# Reshaping a nanobody against the DNA polymerase III chi subunit

The target is the DNA polymerase III chi subunit from Betaproteobacteria.

Target sequence: MTRIDFYTNVAQPQEFACKLAATVFRKQERLLVWLEDERAFDTFSNRLWCIADTQFIAHCRLDAAEAAQTPIWLTTALPTELQHPVLLNLGPELPPAPAQFSRILEIVGTDEAALDTARHRFKAYRALGYAIQHHDMSHK

Starting nanobody, numbered sequentially rather than by an antibody scheme: QLQLVESGGGLVQAGGSLRLSCTASGSTNPMGWFRQGPGKEREFVAYISSSGSSTYYADSVKGRFTISRDNAKNTLYLQMNSLKSEDTAVYYCAALDLSRGGTNVWGKGTRVTVSS

Here is the predicted structure of the unmutated complex.
Amino acid sequence: MTRIDFYTNVAQPQEFACKLAATVFRKQERLLVWLEDERAFDTFSNRLWCIADTQFIAHCRLDAAEAAQTPIWLTTALPTELQHPVLLNLGPELPPAPAQFSRILEIVGTDEAALDTARHRFKAYRALGYAIQHHDMSHK
Amino acid sequence: QLQLVESGGGLVQAGGSLRLSCTASGSTNPMGWFRQGPGKEREFVAYISSSGSSTYYADSVKGRFTISRDNAKNTLYLQMNSLKSEDTAVYYCAALDLSRGGTNVWGKGTRVTVSS
């Protein structure tokens, strides 16, 4: 059953997103990152290549030829029938077909627009009957 | 255990060319090149998939550098053309060791100095 993980009070959401992706990678879980457009895609990909001095975190576009051998997938367009990867939601809305994912990771920054979006998404996930776990990052 | 050994570094004039090699022991893996310039953090240069069919480059080297591999020799290459002083760095070969759950493996590096 899909679980929703909300990471709240994140001071630097873009940097945290890359660190969270690296954590999922080190746990040897399949990760899909949804990004809202090609500019966000390029920004995240470049940051992930450079996240740590000594880490080689291989990733590719979801439809790349090497996707089966690549632990992290990036996309701007979510499919609807994936076989239970972890989703990092950096996209513009609630993901369609949430049940295709084992977990959905939501990151909440500190500004009021981010808080309003998070409240809406939280209510939507609850209305769909998903279990939600909170992670308060204010001390990290 | 997978081991990586780089070679081919040296001194070259700006505008010149150099080819780096990295010999790997063991099975075929996804590989890449990273570099660390004086006083800078290590940065990504290029990536190549296990088969060699997919490549990705940092923006700073696109059009000038070419990553390739010869899987019969288990060797990774970086052809560096139109070299600039900014390309001065220690270049590291890296692999994602799929037989060990995707553990990163690094070479010791090879130094490239681009003089004006």

All structures and outcomes here are computed rather than measured, so real binding may differ.

## 1. R100->P

Q: Does R100->P give the target a stronger partner than the starting nanobody?

A: No, a weaker one is predicted. Binder R100 has no lasting contact with the target, yet with proline the complex cannot be modelled reliably. Proline may restrict the loop's shape, but the contacts offer no explanation.

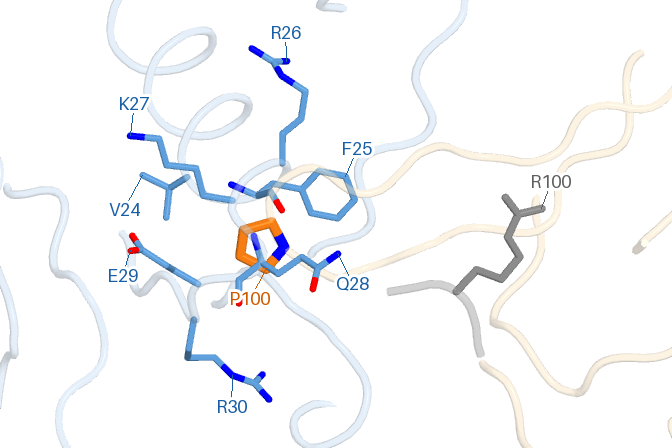
R100->P on the earlier pose near target F25, R26 and Q28, with the old side chain gray, the new one orange and target residues blue. These views use one predicted model apiece and draw its polar contacts as dashes; some don't hold up in repeat predictions, and the text doesn't count them.

## 2. M31->F

Q: Where does M31->F stand relative to the running best, still the starting design?

A: Behind it in predicted binding. Binder M31 only grazes target F56, and the phenylalanine candidate finds no convincing placement. The rigid ring may fit poorly where flexible methionine sits.

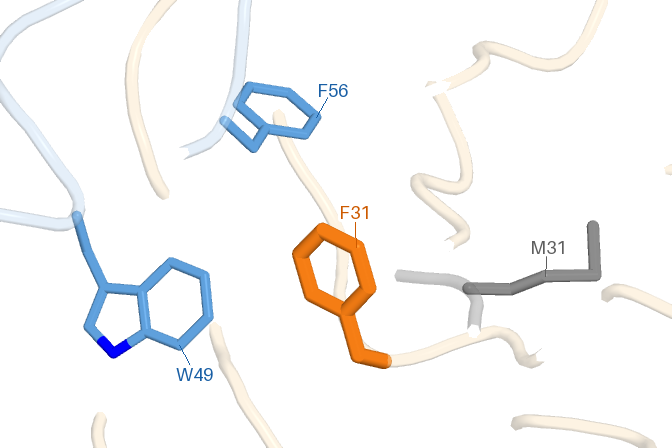
M31->F beside target W49 and F56.

## 3. S50->Y and S54->K

Q: Are S50->Y and S54->K together neutral for binding?

A: No, they are predicted to be detrimental. Binder S50 brushes target Q69, while binder S54 hydrogen-bonds to target E66. Lysine might seem suited to that glutamate, but no dependable complex emerges. Either larger side chain could be responsible.

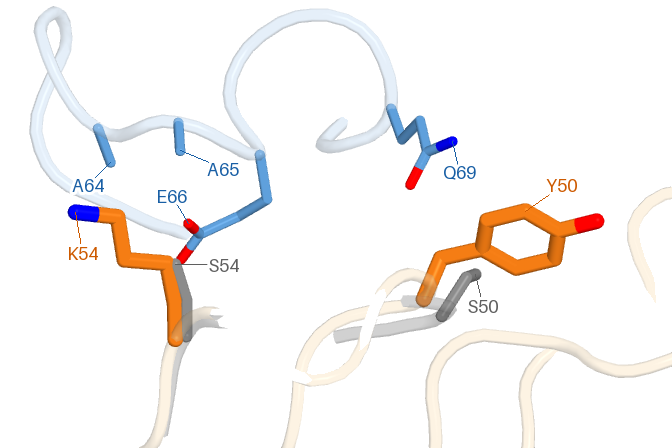
S50->Y and S54->K on the earlier pose, near target A64, A65, E66 and Q69.

## 4. L96->A and R100->P

Q: Do L96->A and R100->P give the target a stronger partner?

A: Yes, a far stronger one by prediction, and this becomes the running best. Binder L96 lies against target F25, F56, A58 and P71; alanine keeps only F56, and P100 has no settled contact. The nanobody shifts, bringing its F34 against target W49 and C50 and moving its E41 away from the like-charged target D53, though binder N104 loses a hydrogen bond.

Proline alone does worse, so alanine makes the difference between those candidates. Despite touching more of the target, leucine may obstruct a better fit.

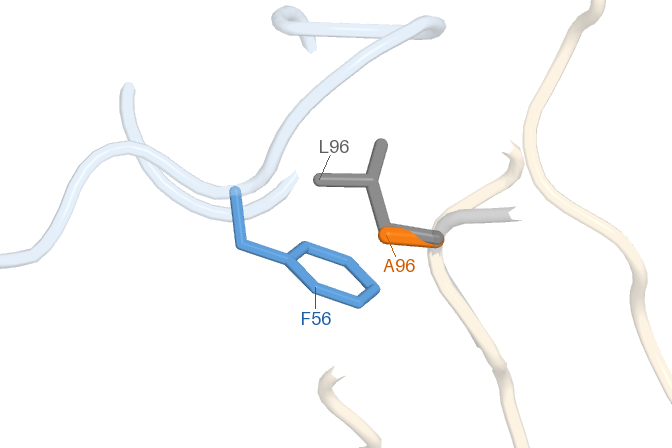
L96->A beside target F56, with the old binder laid onto the new pose.

## 5. Y56->D

Q: Where does Y56->D stand against the new running best?

A: Far behind in predicted binding. Binder Y56 rests against target W49, A58, H59, C60, E66 and T70, hydrogen-bonding to the last. Aspartate leaves the docking uncertain, plausibly because it removes a broad ring and puts negative charge near target E66.

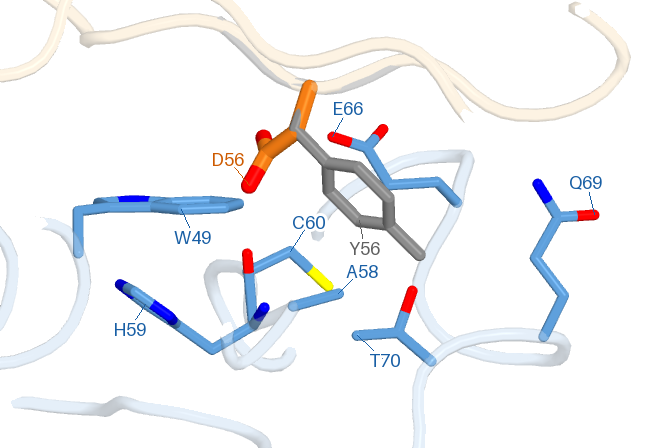
Y56->D on the earlier pose, near target W49, H59, C60, E66 and T70.

## 6. Y56->S

Q: Is Y56->S a neutral replacement?

A: No, it is computed to be highly detrimental. Serine keeps a hydroxyl but cannot span the target surface from W49 to T70, and no reliable complex forms. Since serine is uncharged, the missing ring is the likelier common cause for both candidates.

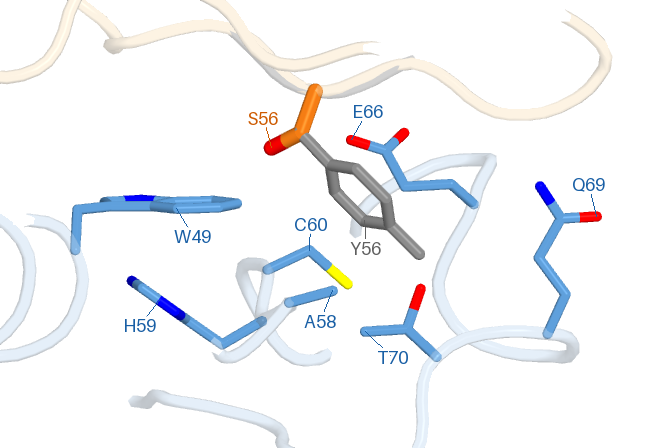
Y56->S on the earlier pose, near target W49, H59, C60, E66 and T70.

## 7. A95->P and N104->D

Q: Do A95->P and N104->D make a stronger partner?

A: No, a much weaker one is expected, with no clear binding arrangement. Binder A95 skims target F56, while binder N104 touches target D53 and F56 and shares a backbone hydrogen bond with D53. Proline could distort the backbone, or aspartate could repel D53.

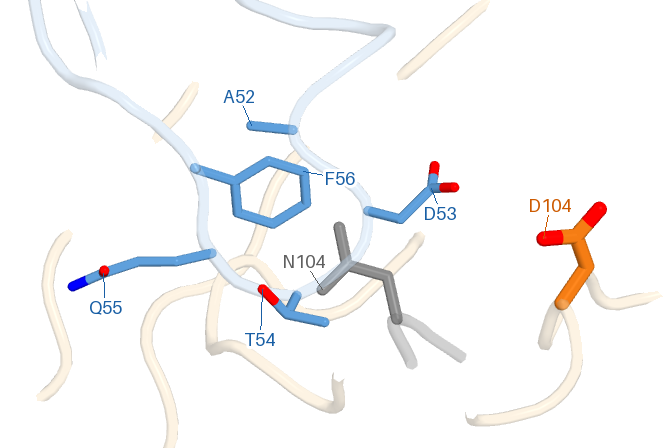
N104->D on the earlier pose, beside target D53, Q55 and F56.

## 8. T103->Q and N104->D

Q: Where does the candidate with T103->Q and N104->D stand?

A: Far behind the running best, as modelled. Binder T103 lightly touches target D53 and T54, next to binder N104, and the replacements leave no trustworthy placement. Aspartate is shared with the previous candidate, which makes repulsion from target D53 a suspect, but it is never tested alone.

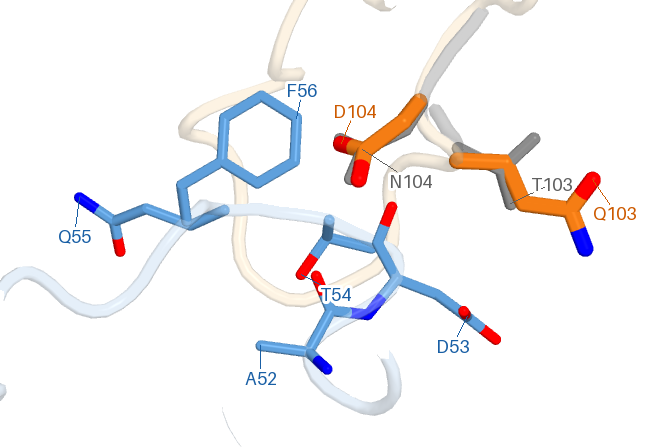
T103->Q and N104->D on the earlier pose, beside target D53, T54 and F56.

## 9. N104->S

Q: Is N104->S neutral as far as binding goes?

A: No, it is predicted to be highly beneficial, and it joins A96 and P100 in the running best. Where asparagine bonds to the backbone of target D53, serine bonds to that of F56 and nestles against Q55 and F56.

The nanobody shifts again, giving up hydrogen bonds to target N46, while binder R42 gains bonds to the backbone of target A52 and D53. The shorter polar side chain probably permits a better seating along this loop.

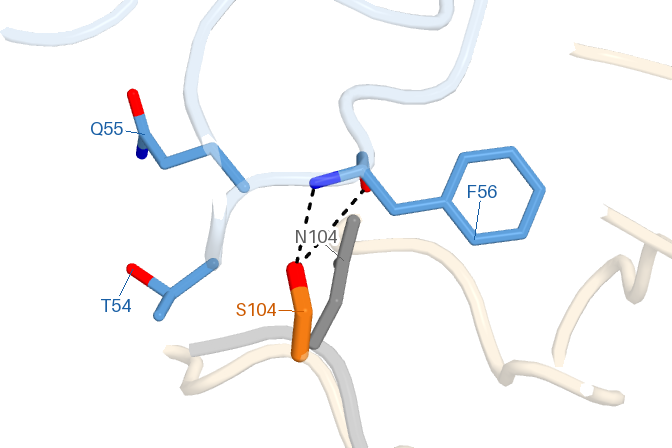
N104->S beside target T54, Q55 and F56, with the old binder laid onto the new pose.

## 10. D97->R

Q: Does D97->R give the target a stronger partner?

A: No, a roughly equivalent one is predicted, so D97 stays. Both residues hydrogen-bond through their backbone to that of target F56 and A58, which may explain why reversing the charge matters so little. Arginine adds contact with target F25, while binder R42 and S104 lose some of theirs.

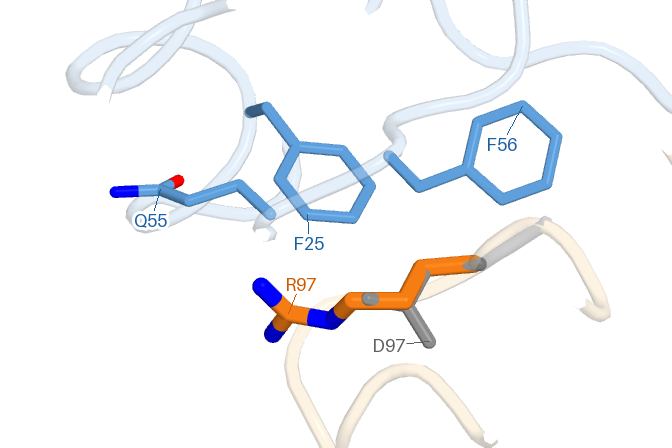
D97->R beside target F25, Q55 and F56.

## 11. Y56->G

Q: Where does Y56->G stand relative to the running best?

A: Far behind in computed binding. In the current pose, binder Y56 leans on target C60 and hydrogen-bonds to the backbone of target R61. Glycine does neither. Binder Y47 also leaves target F56, and binder S54 loses its bond to target E66, suggesting that the tyrosine steadies its neighbours.

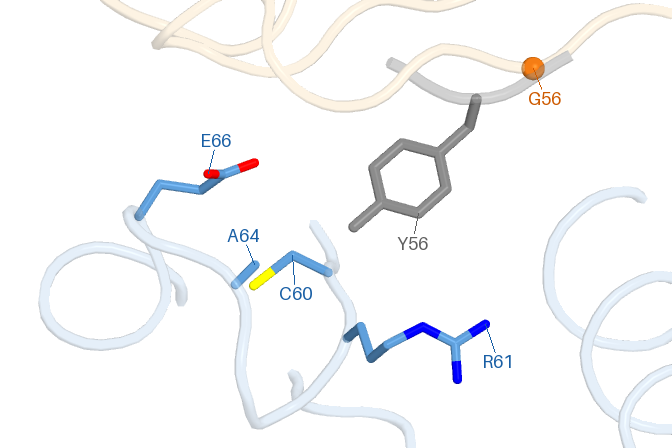
Y56->G near target C60, R61, A64 and E66.

## 12. A96->V

Q: Is A96->V a neutral replacement?

A: No, the predicted harm is large. Binder A96 fits against target F56 and A58, and valine yields no credible complex. Together with the leucine comparison, this suggests room for a methyl group and little more.

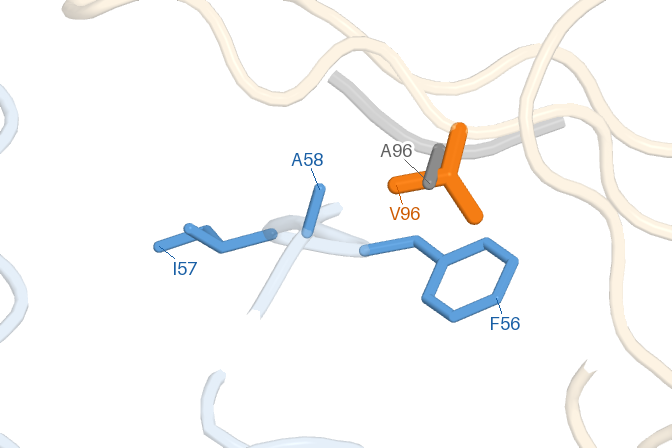
A96->V on the earlier pose, beside target F56, I57 and A58.

## 13. P100->Y

Q: Does P100->Y make a stronger partner?

A: No, a far weaker one is predicted. In the running best, binder P100 now sits against target F25, R26 and Q28. Tyrosine holds no stable contact, and the nanobody moves. It picks up contacts at target A58 and Q69 but loses hydrogen bonds to target A52 and E66. Proline's compact ring may suit this spot better.

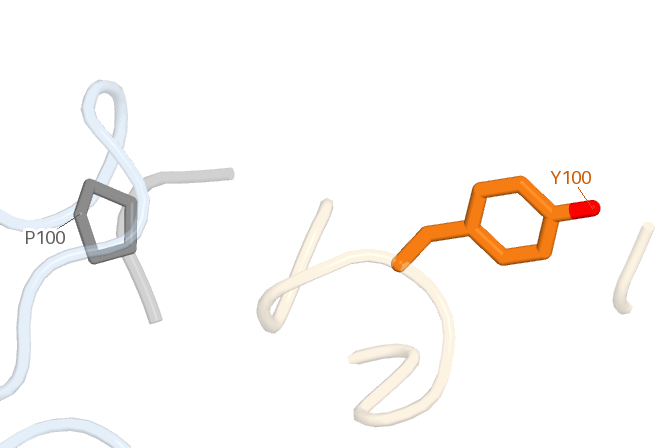
P100->Y with the old binder laid onto the new pose and no target residue close enough to draw.

## 14. P100->N

Q: Where does P100->N stand against the running best?

A: Far behind, by prediction. Asparagine also lets go of target F25, R26 and Q28, and the pose shifts, parting binder F34 from target C50. A small polar residue fares poorly too, so tyrosine's bulk is unlikely to be the whole explanation.

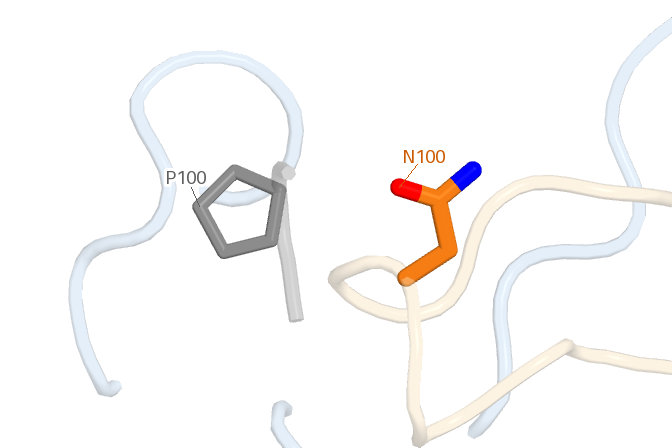
P100->N with the old binder laid onto the new pose and no target residue within drawing range.

## 15. Y47->E

Q: Is Y47->E neutral for binding?

A: No, it is expected to be very damaging. Binder Y47 presses against target W49 and F56, and with glutamate the placement becomes unreliable. A charged carboxylate is probably a poor substitute for a ring on this aromatic surface.

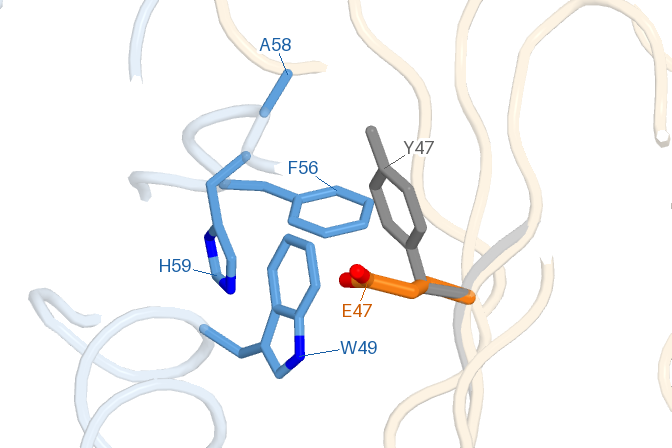
Y47->E on the earlier pose, near target W49, F56, A58 and H59.

## 16. S53->K and P100->K

Q: Do S53->K and P100->K give the target a stronger partner?

A: No, a much weaker one is modelled. Binder S53 just reaches target A65 and E66, and binder P100 meets target F25, R26 and Q28; neither lysine keeps a lasting contact. Binder S54 also loses its bond to target E66. The other replacements of P100 suggest that losing proline could suffice, but the share of S53->K is unknown.

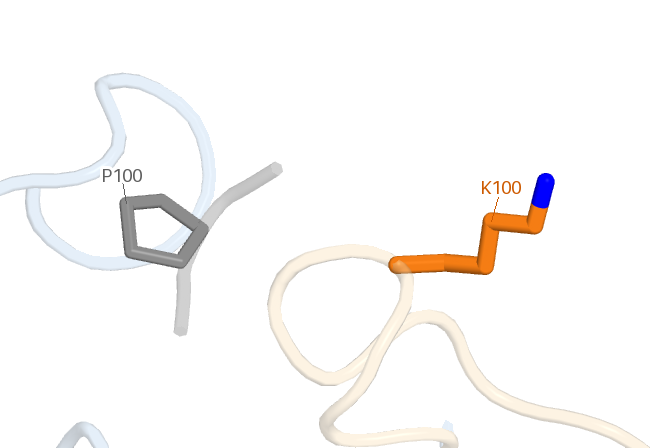
P100->K with the old binder laid onto the new pose and no target residue near enough to show.

## 17. S53->Y and A94->V

Q: Where does the candidate with S53->Y and A94->V stand?

A: Far behind the running best in predicted binding, with no well-defined complex. Binder S53 is at the fringe of target A65 and E66, whereas binder A94 directly meets target F56. Valine may crowd that ring, though its effect cannot be separated from the tyrosine's.

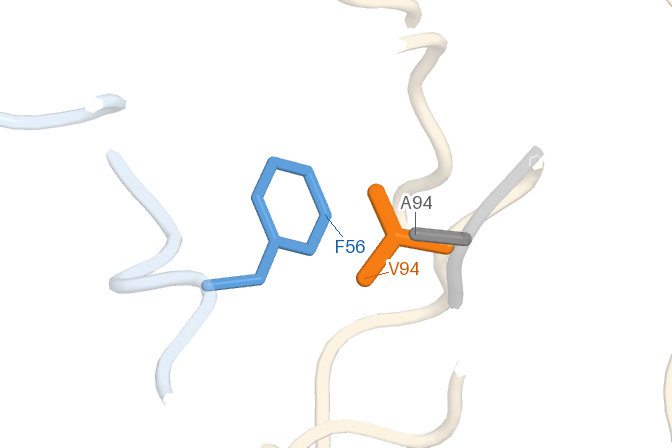
A94->V beside target F56.

## What this target wants from a binder

The best design overall is candidate 9, carrying L96->A, R100->P and N104->S. It is predicted to bind far better than the starting nanobody, and its interface is modelled with confidence.

Final sequence: QLQLVESGGGLVQAGGSLRLSCTASGSTNPMGWFRQGPGKEREFVAYISSSGSSTYYADSVKGRFTISRDNAKNTLYLQMNSLKSEDTAVYYCAAADLSPGGTSVWGKGTRVTVSS

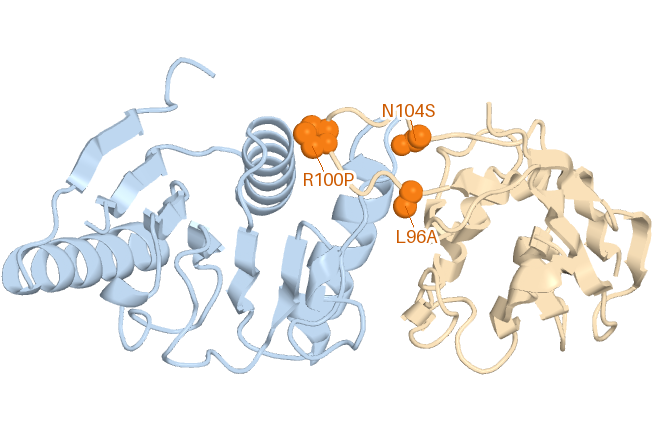
The final complex, with the target pale blue, the binder pale orange and side chains that differ from the start as orange spheres.

The predictions favor an aromatic surface around target W49 and F56, supplied by binder F34, F44, Y47 and W106. Close to target F56 they favor small side chains: alanine at binder position 96, serine at 104 and, less certainly, alanine at 94. The backbone of that target loop also offers hydrogen bonds, taken up by binder R42, S104 and the backbone of D97, where arginine serves about equally well.

Farther out, the models favor tyrosine at binder position 56, against target C60 and R61, and proline at 100, against target F25, R26 and Q28. Proline's value depends on context: it hurts the starting design but beats every alternative tried once A96 and S104 are present. Binder S54 also hydrogen-bonds to target E66, and binder K62 forms a salt bridge with target D42, though neither is tested in isolation.

The predictions argue against enlarging binder A96, removing the rings of Y47 or Y56, or replacing P100 in the final setting. More tentatively, they disfavor negative charge at binder position 104, near target D53.